An antibody Fv against a bacterial CheW-like domain

The binder, an antibody Fv, covers a surface built mostly of β-strands on a bacterial CheW-like domain-containing protein. Every structure and outcome here comes from computation, and no affinity has been measured.

Target sequence: MAQQYMPQQKTRTALVLFLKGVATPLLLYFDNPQAVYLEMKQLMKNPSPVLVEKEANGPVKKIAFVSTQISGVVLQDEVYV

Starting design: VH: QVQLVQSGAEVKKPGSSVKVSCKASGGISNNLNISWVRQAPGQGLEWMGWIIDGLGKANYAQKFQGRVIITADESSNTAYMELNSLKSEDTAVYYCAKSVFRRESPDDPNPSYGLHIWGQGTMVTVSS VL: DIVLTQTPLSLPVSLGDQASISCRSSQSISIDNIFSGLHWYLQKPGQSPKLLIYKASNRASGVPDRFSGSGSGTDFTLKISRVEAEDLGVYFCSQYRFFKSMTFGAGTKLELK

Numbering runs sequentially along each chain. The target strand from G72 to Y80 crosses the site, presenting Q76 and the acidic D77 and E78 beside a nonpolar patch formed by A14, V16, F18 and L27. The third heavy-chain binding loop, CDR-H3, pairs with this strand, while light-chain loops reach the patch.

Step 1. The heavy-chain substitutions are N31D, L55V, F101K and S105V. N31 hydrogen-bonds to the target's L75 backbone, and F101 lies against L27, Q76 and E78 while pairing backbones with D77 and V79. L55 grazes V74, and S105 grazes Y80 and V81. The resulting binder is predicted to be far looser than the starting design. It cannot be placed reliably on the target. Lysine near nonpolar L27 and aspartate near acidic D77 are plausible causes, though neither is tested alone.

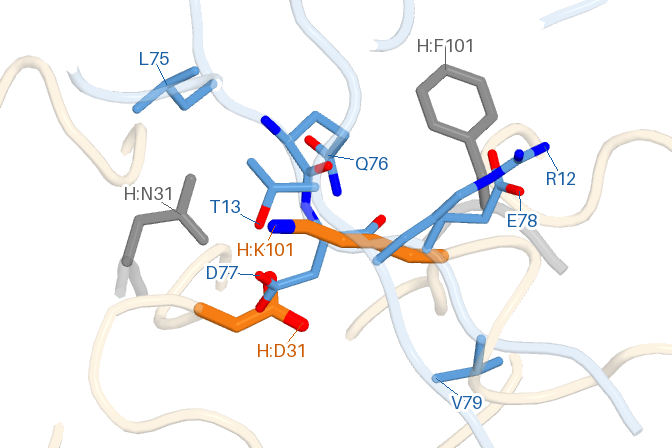
Heavy-chain F101K and N31D laid onto the earlier pose near target L75 to V79, with old side chains gray, new ones orange and target residues blue. Here and below, any dashes link polar atoms that lie close in one sampled model; only those that persist from model to model count as bonds in the text.

Step 2. Heavy-chain K98R, R103L and Y113L accompany light-chain F98K. Heavy-chain K98 forms a salt bridge with target D77, R103 forms one with E78 and hydrogen-bonds to Y29, and Y113 rests on Q76. Light-chain F98 touches V16. In summary, the prediction is a setback, again without a trustworthy pose. Leucine cannot reproduce the polar bonds of arginine, and lysine suits valine poorly, so several changes could be responsible.

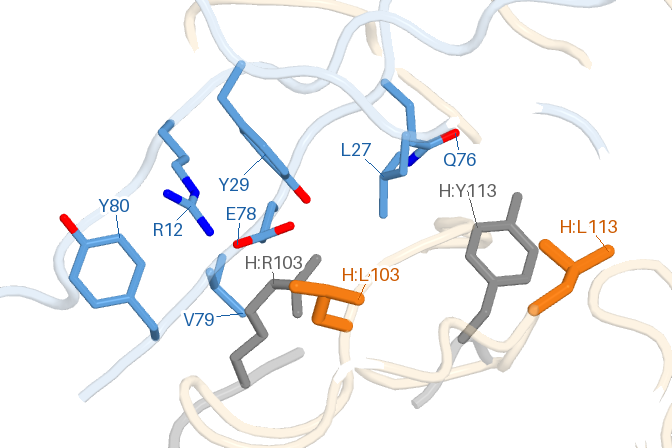
Heavy-chain R103L and Y113L laid onto the earlier pose near target Y29, Q76 and E78.

Step 3. Heavy-chain R102I, E104R and P111V accompany light-chain F35W. R102 touches target V79, E104 brushes V81, P111 has no lasting contact, and F35 covers V16, T24 and P25. This binder is a stronger predicted hit than the starting design, and all four substitutions carry forward. I102 meets V81, W35 keeps T24 and P25, R104 only skims the target, and V111 stays clear. Heavy-chain N31 switches its hydrogen bond to D77, N33 bonds to the L75 backbone, and I52 reaches V74. Better nonpolar packing may help, but no single substitution can be credited.

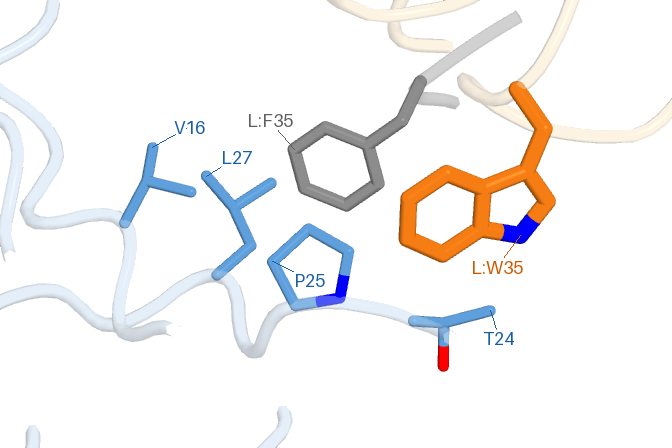
Light-chain F35W with target V16, T24, P25 and L27.

Step 4. Light-chain I34P replaces an isoleucine resting on target L27. The result is predicted to bind more tightly than the best design so far, and is kept. Proline still touches L27, and heavy-chain V111 now joins it. Heavy-chain N31 and R104 gain hydrogen bonds to the backbones of L75 and V81, respectively. Proline restricts backbone motion, so it may hold its loop in a shape that seats the neighboring loops better.

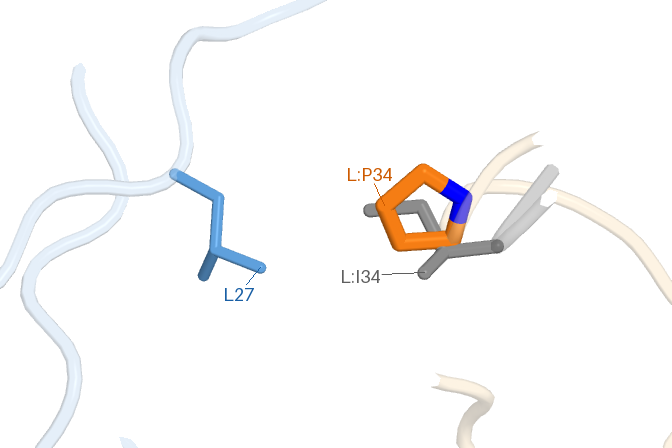
Light-chain I34P beside target L27.

Step 5. The heavy chain receives N31H, D53I, F101H and R104D. N31 and R104 make the backbone contacts just described, D53 has no regular partner, and F101 now spans target A14, V16, L27, Q76 and E78. The computed verdict is a large setback. No dependable pose emerges. Histidine is smaller and more polar than phenylalanine and may suit the nonpolar patch poorly, although the other changes could contribute.

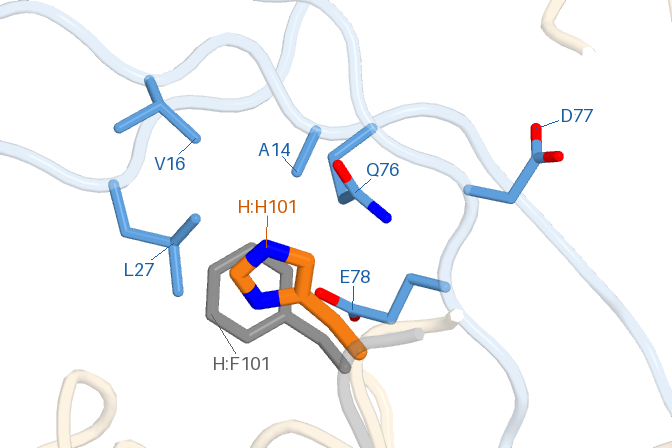
Heavy-chain F101H with target A14, V16, L27 and Q76 to E78.

Step 6. Heavy-chain K98R and S105P alter the lysine paired with target D77 and a serine that grazes Y80. This binder is a far weaker predicted hit than the best design so far. Arginine keeps the salt bridge, P105 loses touch, and heavy-chain N30 gains contacts with T13, L75 and D77. However, heavy-chain V100 leaves D77, and R104 and P106 lose their hydrogen bonds to V81 and R12. Either the bulkier arginine or consecutive prolines might distort CDR-H3.

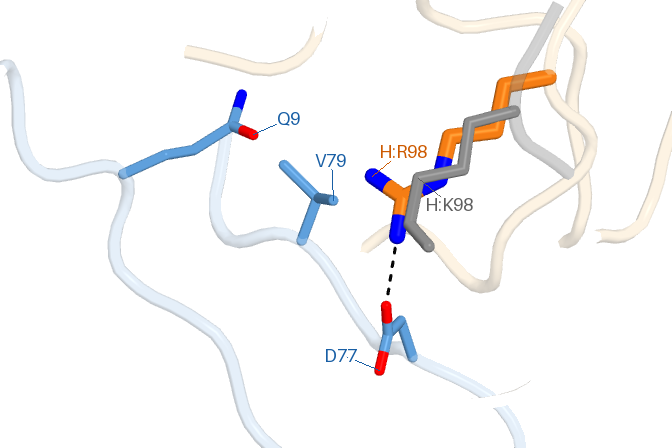
Heavy-chain K98R with target Q9, D77 and V79.

Step 7. Heavy-chain R104L replaces the arginine that hydrogen-bonds to the backbone of target V81. The result is predicted to bind about as tightly as the best design so far, and is not adopted. Leucine leans against V81 instead. Trading a polar bond for a nonpolar contact at the target's terminus appears to matter little, which suggests that this position does not need a positive charge.

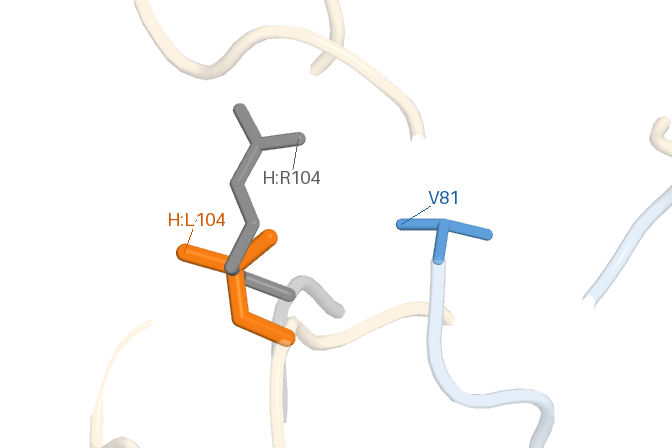
Heavy-chain R104L beside target V81.

Step 8. Heavy-chain F101M replaces the ring spanning target A14, V16, L27, Q76 and E78. In summary, it is a predicted setback. Methionine preserves the backbone pairing and the other side-chain contacts but loses A14 and V16. Heavy-chain R104 also loses its bond to V81, and light-chain W35 leaves L26. Being nonpolar is apparently not enough, as a flexible side chain seems to fill this space less well than a flat ring.

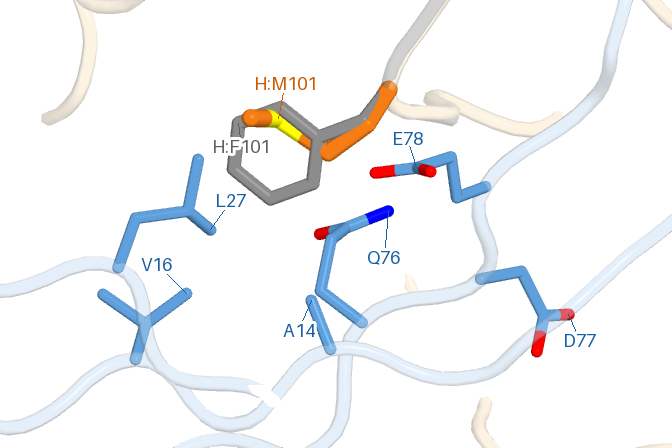
Heavy-chain F101M with target A14, V16, L27 and Q76 to E78.

Step 9. Heavy-chain N30T and N31L change adjacent asparagines. N30 has no persistent contact, while N31 hydrogen-bonds to the target's L75 backbone. This binder is a stronger predicted hit than the best design so far, and both substitutions carry forward. T30 remains off the target, while L31 lies along L75, Q76 and D77. Covering more of the strand may outweigh the lost hydrogen bond, though threonine could also help by shaping the loop.

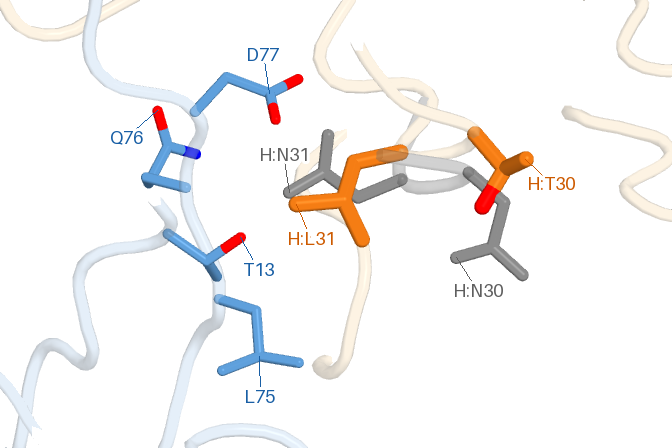
Heavy-chain N31L and N30T with target T13, L75, Q76 and D77.

Step 10. The heavy-chain substitutions are G54W, L55V, K98R and I102Y. The G54 backbone hydrogen-bonds to target Y37, L55 touches V74, K98 pairs with D77, and I102 meets V81. The resulting binder is predicted to be far looser than the best design so far. W54 covers G72 to V74 but gives up the Y37 bond, and V55 loses contact. R98 keeps the salt bridge without the close packing, and Y102 touches V79 and V81. Heavy-chain L31 comes off the strand, so the added bulk may displace existing contacts.

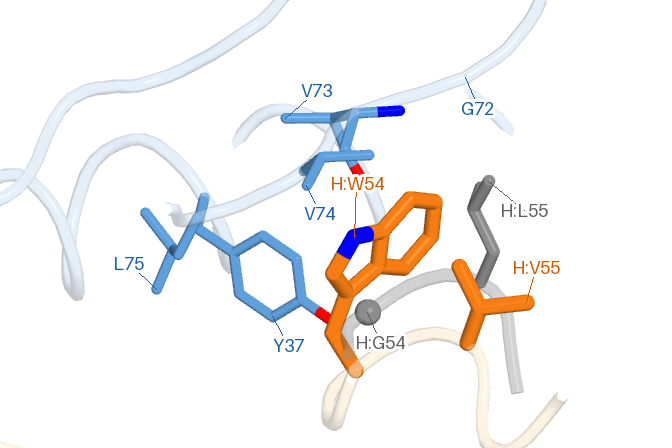
Heavy-chain G54W and L55V with target Y37 and G72 to L75.

Step 11. Heavy-chain I52L, F101G and Y113P accompany light-chain F99L. I52 touches target V74, F101 reaches the nonpolar patch, Y113 rests on and hydrogen-bonds to Q76, and F99 meets F18. The computed verdict is a large setback. L52 keeps V74, but G101 retains only backbone pairing, P113 and L99 lose contact, and heavy-chain L31 lifts away. Removing three aromatic rings probably leaves gaps that backbone hydrogen bonds cannot offset.

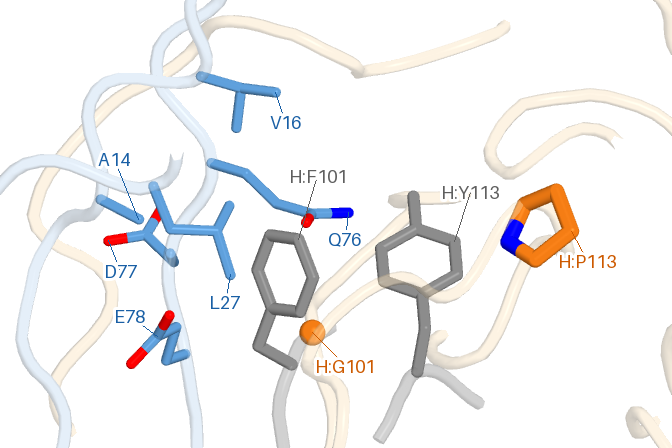
Heavy-chain F101G and Y113P with target A14, V16, L27 and Q76 to E78.

Step 12. Heavy-chain F101I changes the ring on the nonpolar patch, and light-chain Y54F changes a framework residue touching target V81. This binder is a far weaker predicted hit than the best design so far. F54 still meets V81, whereas I101 keeps the strand but loses A14, V16 and L27. Heavy-chain L31 and N33 also lose packing. Isoleucine's shorter reach is the likelier cause, though the pair is not separated.

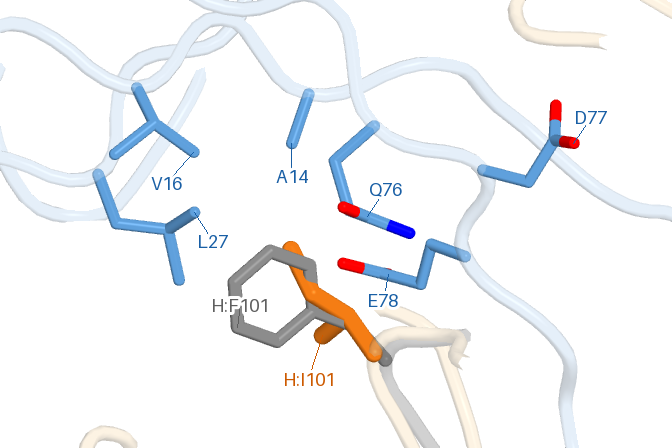
Heavy-chain F101I with target A14, V16, L27 and Q76 to E78.

Step 13. Heavy-chain Y113K replaces the tyrosine that both covers and hydrogen-bonds to target Q76. The result is predicted to bind far more loosely than the best design so far. Lysine still makes a hydrogen bond to Q76, but the packing disappears, and heavy-chain V111 leaves L27. This suggests that the ring matters, both as a surface against glutamine and as a support for the loop.

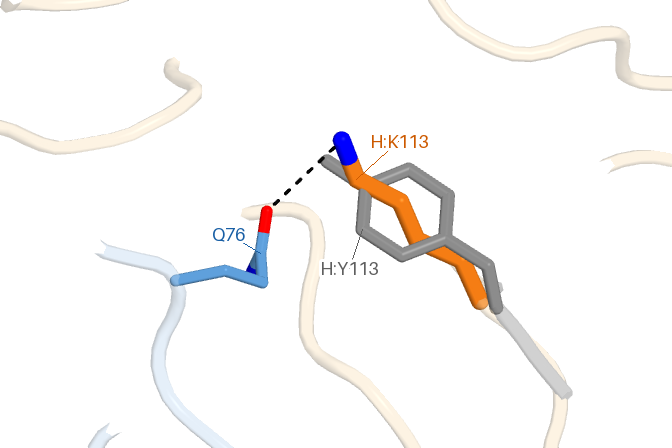
Heavy-chain Y113K beside target Q76.

Step 14. Heavy-chain F101Y and R104F alter the ring on the nonpolar patch and an arginine that now only skims target Y80 and V81. In summary, the prediction is a large setback. Both new residues keep the old contacts, while heavy-chain G54 loses its bond to Y37. These contacts hardly explain the drop. Since position 104 tolerated leucine, burial of the tyrosine hydroxyl is a reasonable suspect, but F104 is not ruled out.

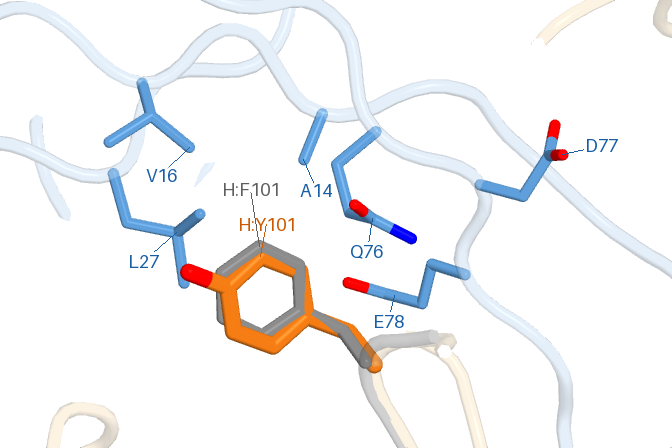
Heavy-chain F101Y with target A14, V16, L27 and Q76 to E78.

Step 15. Heavy-chain V111L enlarges a residue resting on target L27. This binder is a weaker predicted hit than the best design so far. Leucine keeps L27 and adds E78, but heavy-chain N33 no longer lies against Q76, and light-chain W35 leaves L26. The larger side chain may crowd its neighbors.

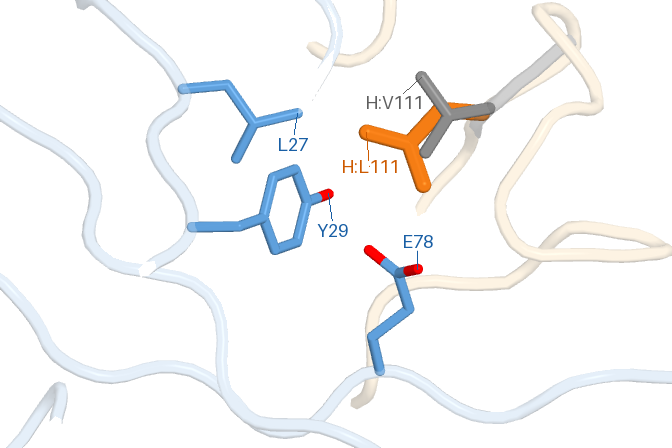
Heavy-chain V111L with target L27, Y29 and E78.

The best design overall comes from step 9 and is predicted to bind far better than the start, with a confidently modelled interface. It carries heavy-chain N30T, N31L, R102I, E104R and P111V, with light-chain I34P and F35W.

Final design: VH: QVQLVQSGAEVKKPGSSVKVSCKASGGISTLLNISWVRQAPGQGLEWMGWIIDGLGKANYAQKFQGRVIITADESSNTAYMELNSLKSEDTAVYYCAKSVFIRRSPDDPNVSYGLHIWGQGTMVTVSS VL: DIVLTQTPLSLPVSLGDQASISCRSSQSISIDNPWSGLHWYLQKPGQSPKLLIYKASNRASGVPDRFSGSGSGTDFTLKISRVEAEDLGVYFCSQYRFFKSMTFGAGTKLELK

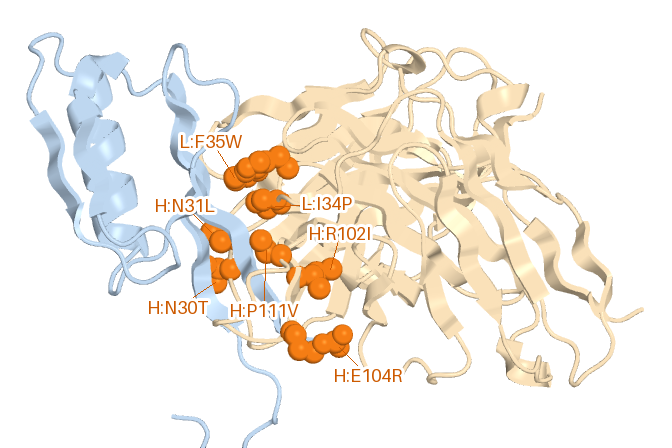
The whole final complex, with the target pale blue, the binder pale orange and side chains that differ from the start as orange spheres.

Against this target, the predictions favor a CDR-H3 that pairs backbones with D77 to V81 and places heavy-chain F101 on A14, V16 and L27. Every variant replacing that phenylalanine fares worse, although only methionine is tested alone. They also favor the heavy-chain Y113 ring over Q76, compact heavy-chain V111 and rigid light-chain P34 beside L27.

Support is less direct for heavy-chain K98 and R103 as positive partners of D77 and E78, and for nonpolar heavy-chain L31 and I102 along the strand. The same holds for aromatic light-chain W35, F98 and F99 around V16, F18 and the T24 to P25 loop. Heavy-chain position 104 accepts arginine or leucine. The predictions discourage polar groups on the nonpolar patch, removal of the contacting rings, and added bulk that gains a local contact while dislodging others.